# Substitutions in a minibinder against a DUF479 protein

The surface covered by this binder was a mostly helical patch on a DUF479 domain-containing protein from Bacteroidota, where leucines, alanines and prolines lay among polar and charged side chains. The binder was a small helical protein of 73 residues.

Target: MEGPRQVEAVLGNLALGMNFLGHLYVSGEDPMVIVGNFMADGVKGRDLSGWSPKLQQGIRMHRHIDSFTDTHPLTLLGRERLRAHCGKYAGVALDLFYDHVIASQWSMLRAEPLQLFAQRMYTLLSAHSDIMPERAQHMLPYMVEHDWLNTYATIPGMGRALAGLARRSGAGDRLAGSETVLKEHLEAYTAECLAFLPLLETHLANADDPR

Starting binder: MSSEERKEWMKRAVKELAKKANEEDIKKLQKFMDIAKEYPGIAGIFLLGFIFLLLRKYGINYEEFKEILKEYR

A model of the two together, with the target as the first chain:
């Protein structure tokens, strides 16, 4: 009876990695660092010695992103608006809201069109699927088929992602429908996310360049 | 950094951005600054983030900007 448990594990990884666009955006241009960041949710433990140096760098970057994001004043401000609707799931919802802002405000972030960036990411990640943890291997085809990186740019697309996550996580109405909070406070979330990203990127650069 | 030093940095950054940034991005910056004013305890963090975002987008790199970032470690 492998299917239901493996499907649940893939959906669990999907839920934890619903901030895919944000992580890919800040990963830089090194292909193996990008792959390491993408697959990091499926990599457990502090001992990374079994992975190549660039994959280790990507995994550590992913973990630094999560740590910096969880306590930052800008993200806490956005999370507070979600507390009434989402309770303990407010952080999960915020991660998805940030992907919406990144996708919808992409021209503020990069000269390359989002559609071209997404295709480059799908091509790169698919080429390295066989070295990824099982969780990432199983999730990646769905991400590519449904074009998740572009789909997050619309509030209806975000609503579908939140509904799916609600079913898998057991969050119910604490995630399903929470895109109404995004819609109601869209300018605030946009401002918070766009201010947060360059501070995150600076933090990551400092972490990779110890004094 | 003193409030006066931060204001002078901001004025110089906006002046350089006005030379390169398109009208839409300047309007967005102004709107985001208005939003940041509603949160005076963290308005400086908003402003720093917005200015850095646009300076990187338009390829403007100032050594003093890097020094200001070190103060927010």
């Amino acid at each position: 009876m492998e299917g239901p448990r493996q499907v649940e594990a893939v959906l669990g990884n999907l839920a934890l990695g619903m901030n895919f666009l944000g992580h890919l955006y800040v990963s830089g241009e090194d292909p193996m660092v990008i792959v390491g960041n993408f697959m990091a949710d499926g990599v457990k433990g502090r001992d990374l010695s079994g992975w190549s140096p660039k994959l280790q760098q990507g995994i550590r970057m992913h973990r630094h992103i999560d740590s910096f994001t969880d306590t930052h004043p800008l993200t806490l401000l956005g999370r507070e608006r979600l507390r009434a609707h989402c309770g303990k799931y407010a952080g999960v919802a915020l991660d998805l809201f940030y992907d919406h802002v990144i996708a919808s405000q992409w021209s503020m972030l990069r000269a390359e069109p989002l559609q071209l960036f997404a295709q480059r990411m799908y091509t790169l990640l698919s080429a390295h699927s066989d070295i990824m943890p099982e969780r990432a291997q199983h999730m990646l085809p769905y991400m590519v088929e449904h074009d998740w990186l572009n789909t997050y740019a619309t509030i209806p697309g975000m609503g579908r992602a939140l509904a799916g996550l609600a079913r898998r996580s057991g969050a119910g109405d604490r995630l399903a429908g929470s895109e109404t909070v995004l819609k109601e406070h869209l300018e605030a979330y946009t401002a918070e996310c766009l201010a947060f990203l360059p501070l995150l990127e600076t933090h990551l650069a400092n972490a990779d360049d110890p004094r | 950094m003193s409030s006066e030093e931060r204001k002078e940095w901001m004025k110089r950054a906006v002046k350089e951005l006005a030379k390169k940034a398109n009208e839409e991005d300047i309007k967005k910056l102004q709107k985001f600054m208005d939003i940041a004013k509603e949160y005076p305890g963290i308005a400086g963090i908003f402003l720093l983030g917005f200015i850095f975002l646009l300076l990187r987008k338009y390829g403007i790199n100032y050594e003093e900007f890097k020094e200001i970032l070190k103060e927010y470690r």

All structures and binding effects came from computation, and none was measured. Each mutant was built on, and compared with, the incumbent, the best design up to that point. Substitutions always refer to the binder, and the residues they touched belong to the target.

## 1. F50->N/R56->H

In the binder's third helix, F50 lay against target A191, L194 and A195, while R56 formed a salt bridge with E201. The mutant ranked far worse, and no reliable complex emerged. Losing a nonpolar surface, a charge pair or both may have been responsible.

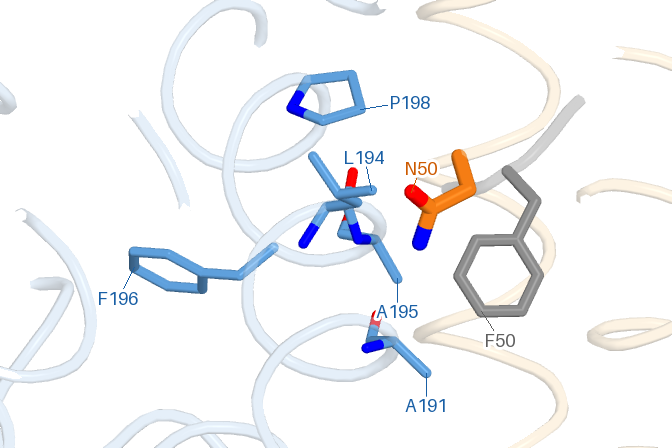
F50->N overlaid on the earlier pose near target A191, L194 and A195, with the old side chain gray, the new one orange and target residues blue. These views use one predicted model apiece and draw its polar contacts as dashes; a bond that most other predictions lack is treated as absent in the text.

## 2. M33->Q/I35->V

In the second helix, M33 had no consistent target contact, and I35 touched E187 and A191. This pair was expected to reduce affinity sharply. V35 kept only A191, Q33 made no lasting contact, and third-helix packing shifted. The shorter valine or a disturbed binder fold could account for this.

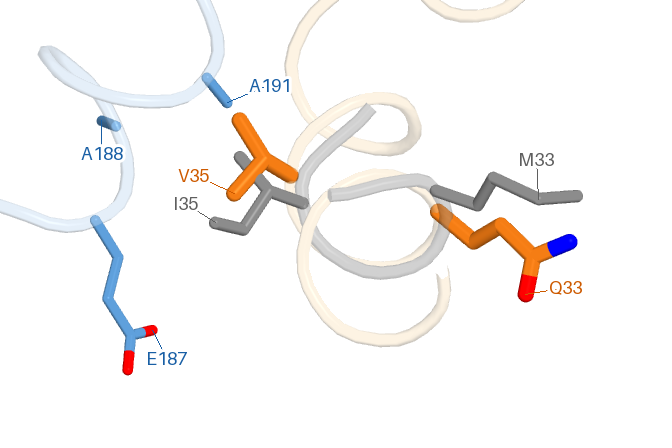
I35->V and M33->Q with target E187, A188 and A191.

## 3. K31->M/E71->D

K31, in the second helix, leaned on target E187 and paired with its charge; E71, in the fourth, had no regular partner. The result ranked much worse, with no trustworthy pose. The missing salt bridge was one possible cause, and aspartate's poor fit in helices another.

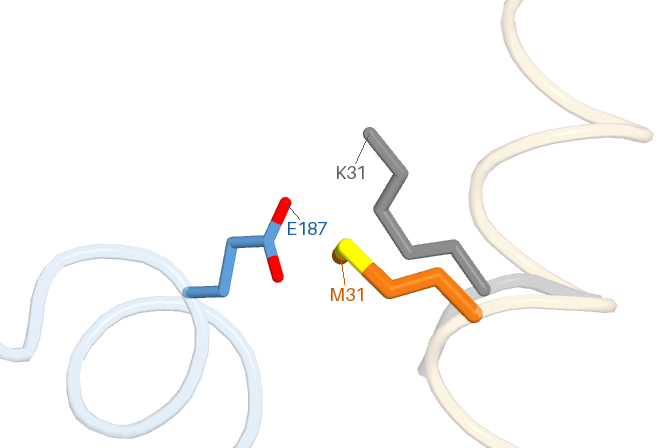
K31->M beside target E187.

## 4. I42->L/R73->V

The binder's loop residue I42 rested on target P73 and L77, and its terminal R73 had no stable contact. These substitutions were expected to enhance affinity, and the mutant became the incumbent. L42 kept both partners, while V73 settled against target F68, L199, T202 and H203. Covering this additional patch plausibly helped, although leucine may have contributed.

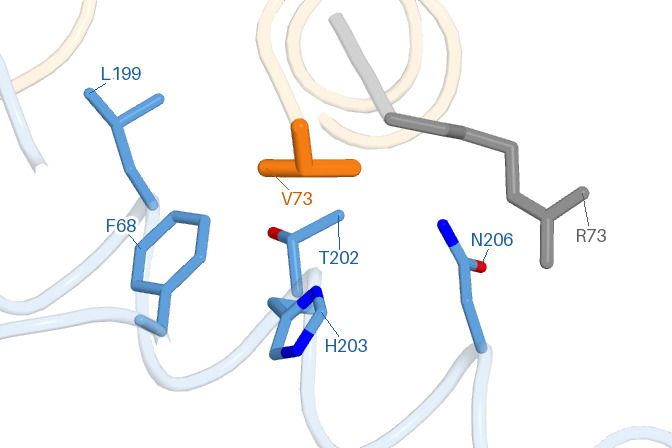
R73->V near target F68, L199, T202 and H203, with the old binder overlaid on the new pose.

## 5. F32->E/L53->R

F32, in the second helix, covered target T190, A191 and L194; L53, in the third, met L109, L194 and P198. The mutant ranked far below the incumbent and could not be placed with confidence. Both substitutions brought charge to largely nonpolar surface, where shedding water would probably be costly.

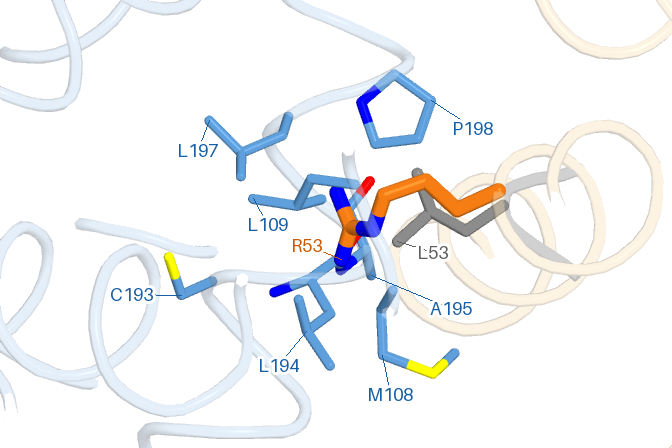
L53->R overlaid on the earlier pose near target L109, L194 and P198.

## 6. Y39->F/L53->S

The binder's loop residue Y39 touched target L77 and hydrogen-bonded to R81, while L53 occupied its nonpolar site. A large reduction in affinity was expected, and the binding mode was uncertain. Phenylalanine lacks tyrosine's hydroxyl, and serine is small and polar, so either could have cost an interaction.

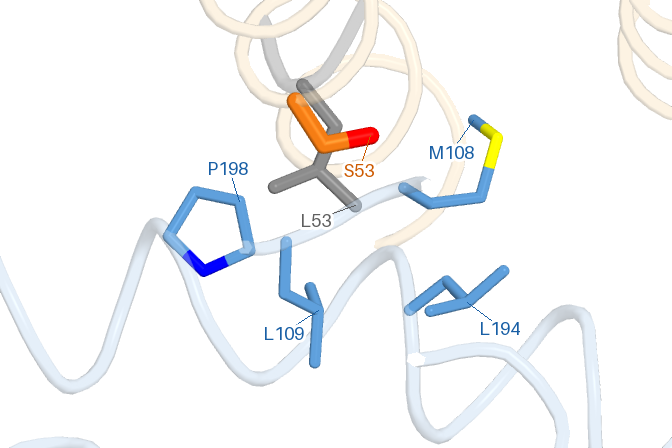
L53->S overlaid on the earlier pose near target M108, L109, L194 and P198.

## 7. L53->F/R56->F

One helical turn from L53, the binder's R56 hydrogen-bonded to target Y25 and paired with E201, despite the nearby positive charge of R110. The double phenylalanine ranked far worse, without a dependable pose. Rings may have crowded the site, and phenylalanine could replace neither of arginine's polar interactions.

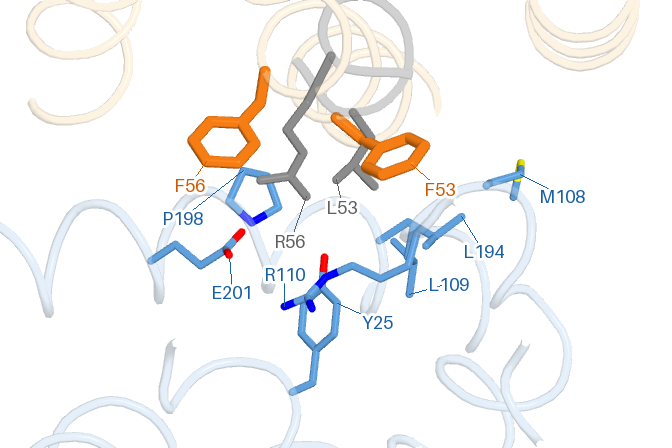
L53->F and R56->F with target Y25, L109, L194, P198 and E201.

## 8. F46->D/R56->I

F46, in the third helix, contacted target L74, A191 and E192, and R56 held Y25 and E201. Affinity was expected to fall steeply, and no convincing complex formed. Aspartate would have placed a negative charge near target E192, while isoleucine would have left E201 without its partner.

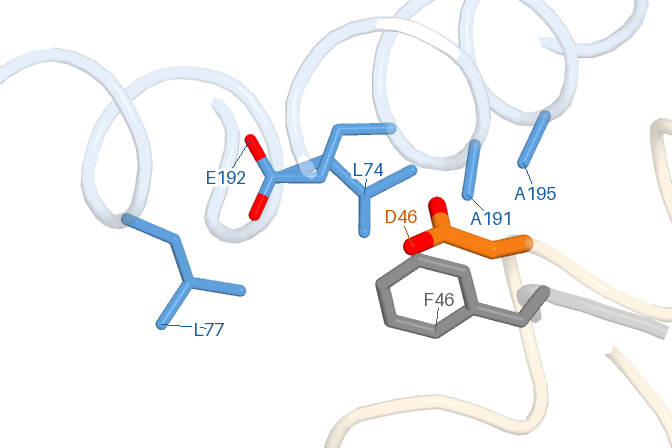
F46->D overlaid on the earlier pose near target L74, A191 and E192.

## 9. F32->V/F46->I

These two binder rings both touched target A191, with F32 also reaching T190 and L194, and F46 reaching L74 and E192. The mutant ranked better and took over as incumbent. V32 retained just A191 and I46 just L74, but binder K28 gained packing against M108, and I35 against A188. Smaller nonpolar side chains perhaps let the helices seat more comfortably.

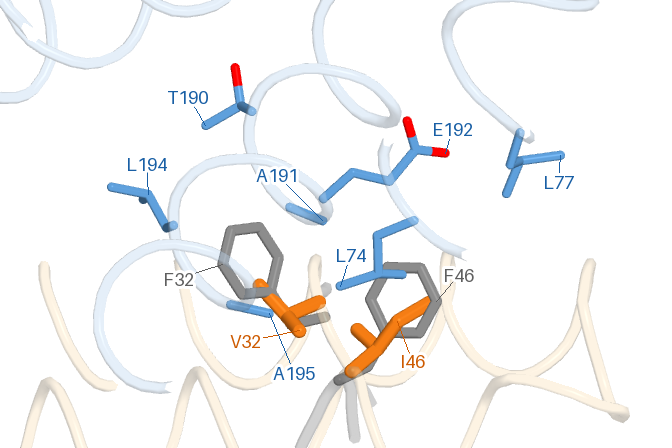
F46->I and F32->V with target L74, T190, A191, E192 and L194.

## 10. L69->I/K70->R

In the fourth helix, L69 only grazed target P198, L199 and T202, and K70 brushed T202 and N206. The ranking was essentially unchanged, so the incumbent stayed. I69 packed against L199 and T202, and R70 hydrogen-bonded to N206. Why these firmer contacts brought no advantage was unclear.

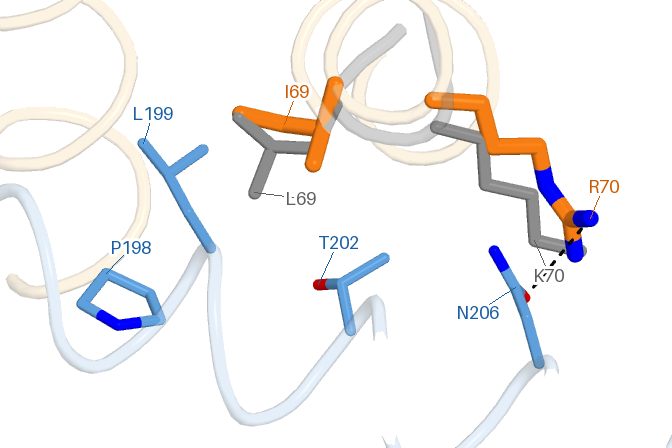
L69->I and K70->R with target P198, L199, T202 and N206.

## 11. K28->M/K31->M

In the second helix, K28 hydrogen-bonded to target Q105 and lay against M108, while K31 made its salt bridge with E187. The pair was expected to enhance affinity and was carried forward. The methionines kept the packing against M108 and E187 respectively, and both reached T190. Flexible, uncharged chains seemed to suit this edge. K31->M had also appeared in mutant 3, so that setback probably reflected E71->D or the different background.

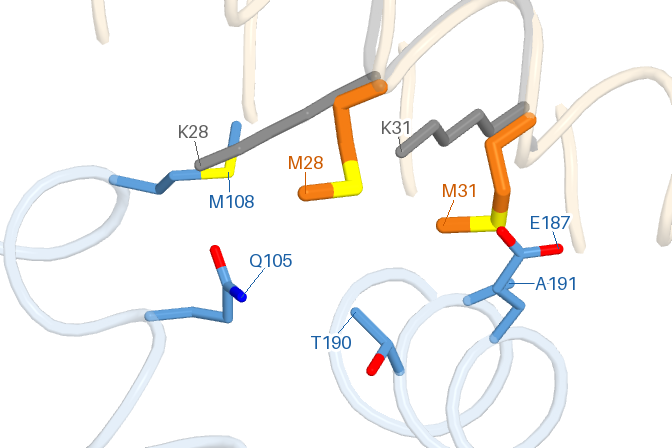
K28->M and K31->M with target Q105, M108, E187 and T190.

## 12. D34->R/I35->V

D34, in the second helix, had no persistent target contact, whereas I35 touched E187, A188 and A191. This mutant ranked about level with the incumbent and was not kept. R34 formed a salt bridge with E187, and V35 preserved all its partners. Valine thus appeared tolerable here, pointing to M33->Q or the background in mutant 2.

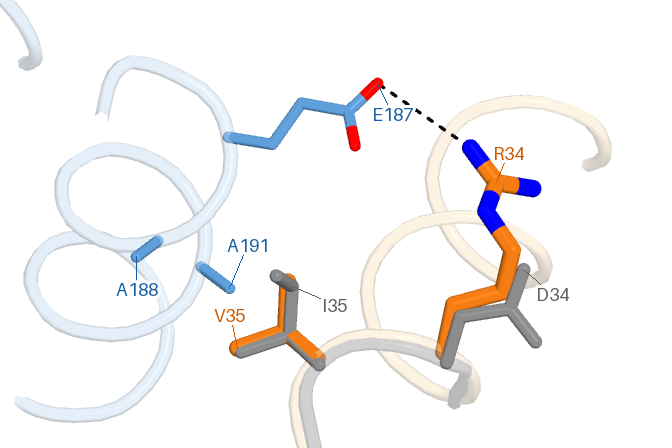
I35->V and D34->R with target E187, A188 and A191.

## 13. V32->F/V73->R

Binder V32 touched target A191, and V73 lay against L199, T202 and H203. Restoring both starting residues was expected to reduce affinity greatly. F32 added L194, but R73 traded valine's packing for a backbone hydrogen bond to H72, and binder L42 and L69 each lost a contact. Uncovering the terminal patch or reintroducing a bulky ring could explain the drop.

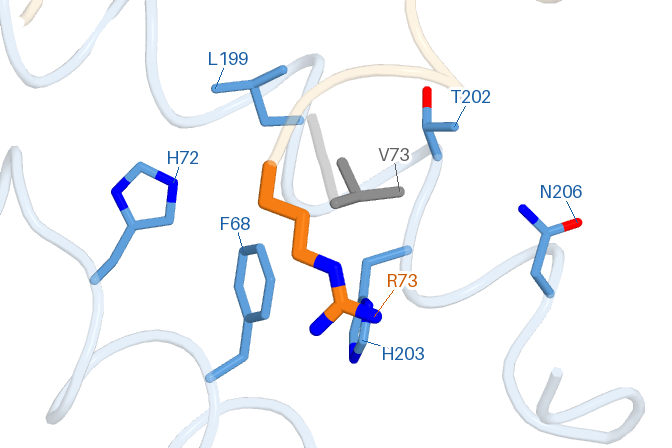
V73->R with target H72, L199, T202 and H203.

## 14. L54->S/V73->S

L54, in the third helix, rested on target M108, and V73 covered its terminal patch. The double serine ranked much worse, and its placement was unreliable. Small polar side chains presumably could not replace the nonpolar packing at one or both sites.

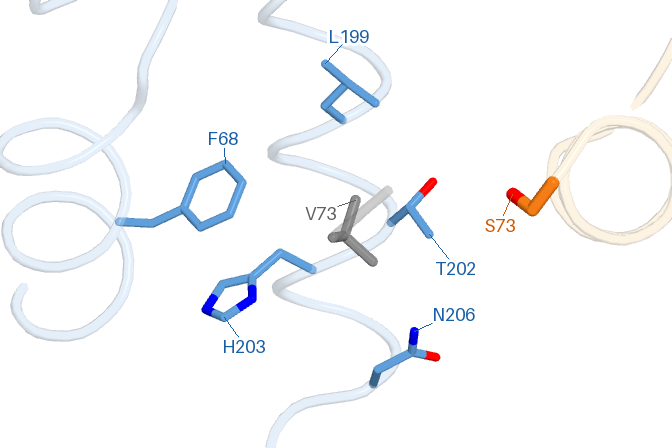
V73->S overlaid on the earlier pose near target L199, T202 and H203.

## 15. I46->A/L53->M

Binder I46 contacted target L74, and L53 sat among L109, L194 and P198. A marked reduction in affinity was expected. A46 scarcely reached L74 and A195, M53 exchanged L109 for M108, and binder Y39 lost its hydrogen bond to R81. Alanine may have been too small, or methionine the wrong shape.

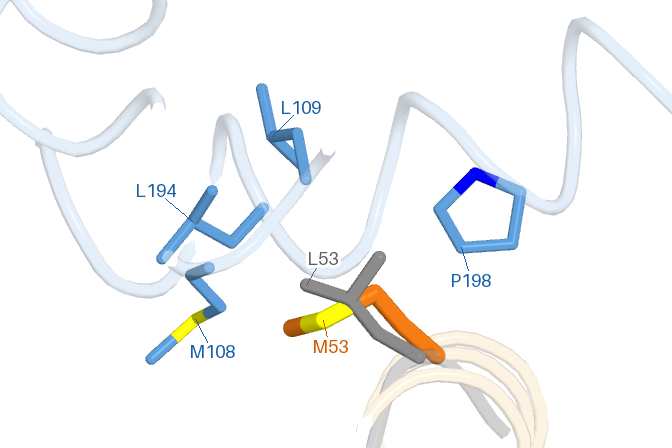
L53->M with target M108, L109, L194 and P198.

## 16. M31->Q/F52->K

Binder M31 touched target E187 and T190, while F52, in the third helix, lay on P198. The mutant ranked far worse. Q31 lost T190, and although K52 still met P198, binder R56 lost Y25 and L69 lost P198 and L199. More polar side chains probably covered these surfaces less well.

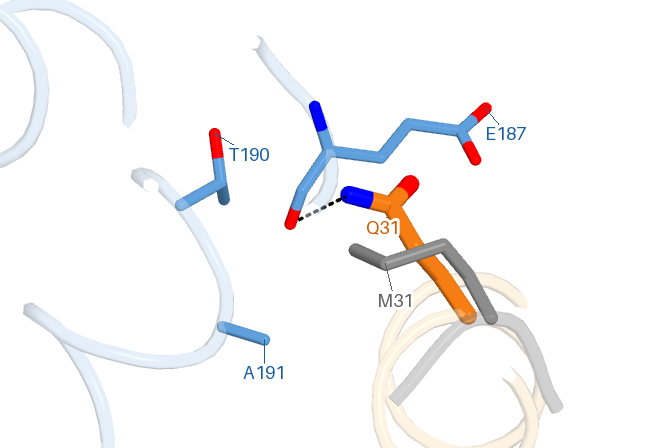
M31->Q with target E187, T190 and A191.

## The resulting design

Mutant 11 was the best overall, carrying K28->M/K31->M/F32->V/I42->L/F46->I/R73->V. It ranked far better than the start, with a confidently predicted interface.

Final binder: MSSEERKEWMKRAVKELAKKANEEDIKMLQMVMDIAKEYPGLAGIILLGFIFLLLRKYGINYEEFKEILKEYV

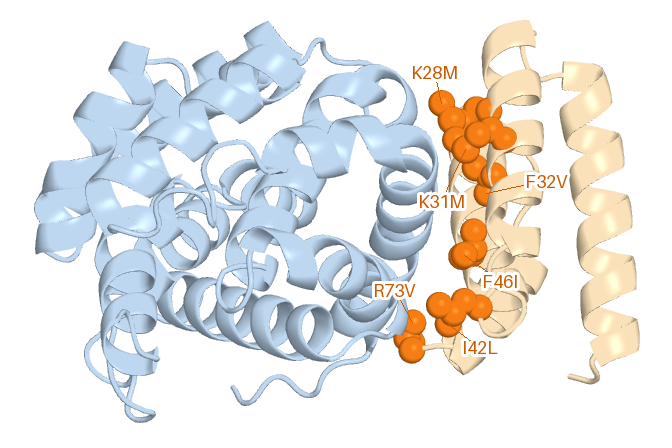
The final complex, with the target pale blue, the binder pale orange and side chains that differ from the start as orange spheres.

## What the predictions favored

Because substitutions came in pairs, each preference is an inference. The predictions favored mostly nonpolar coverage of this target: methionines at binder positions 28 and 31 near target T190, and moderately sized aliphatic residues at 32 and 35 over A191 and at 42 and 46 over L74. Binder F50, F52, L53 and L54 covered the surface around target M108, L194 and P198, while V73 extended the interface to L199, T202 and H203.

The favored design also kept polar links from binder Y39 to target R81, and from R56 to Y25 and E201. Every mutant that replaced L53 or R56 ranked far worse, even with nonpolar replacements. The predictions argued against polar or charged side chains on the central nonpolar surface and against shrinking position 46 to alanine, and mutants that added a hydrogen bond or salt bridge at positions 70 or 34 showed no net benefit.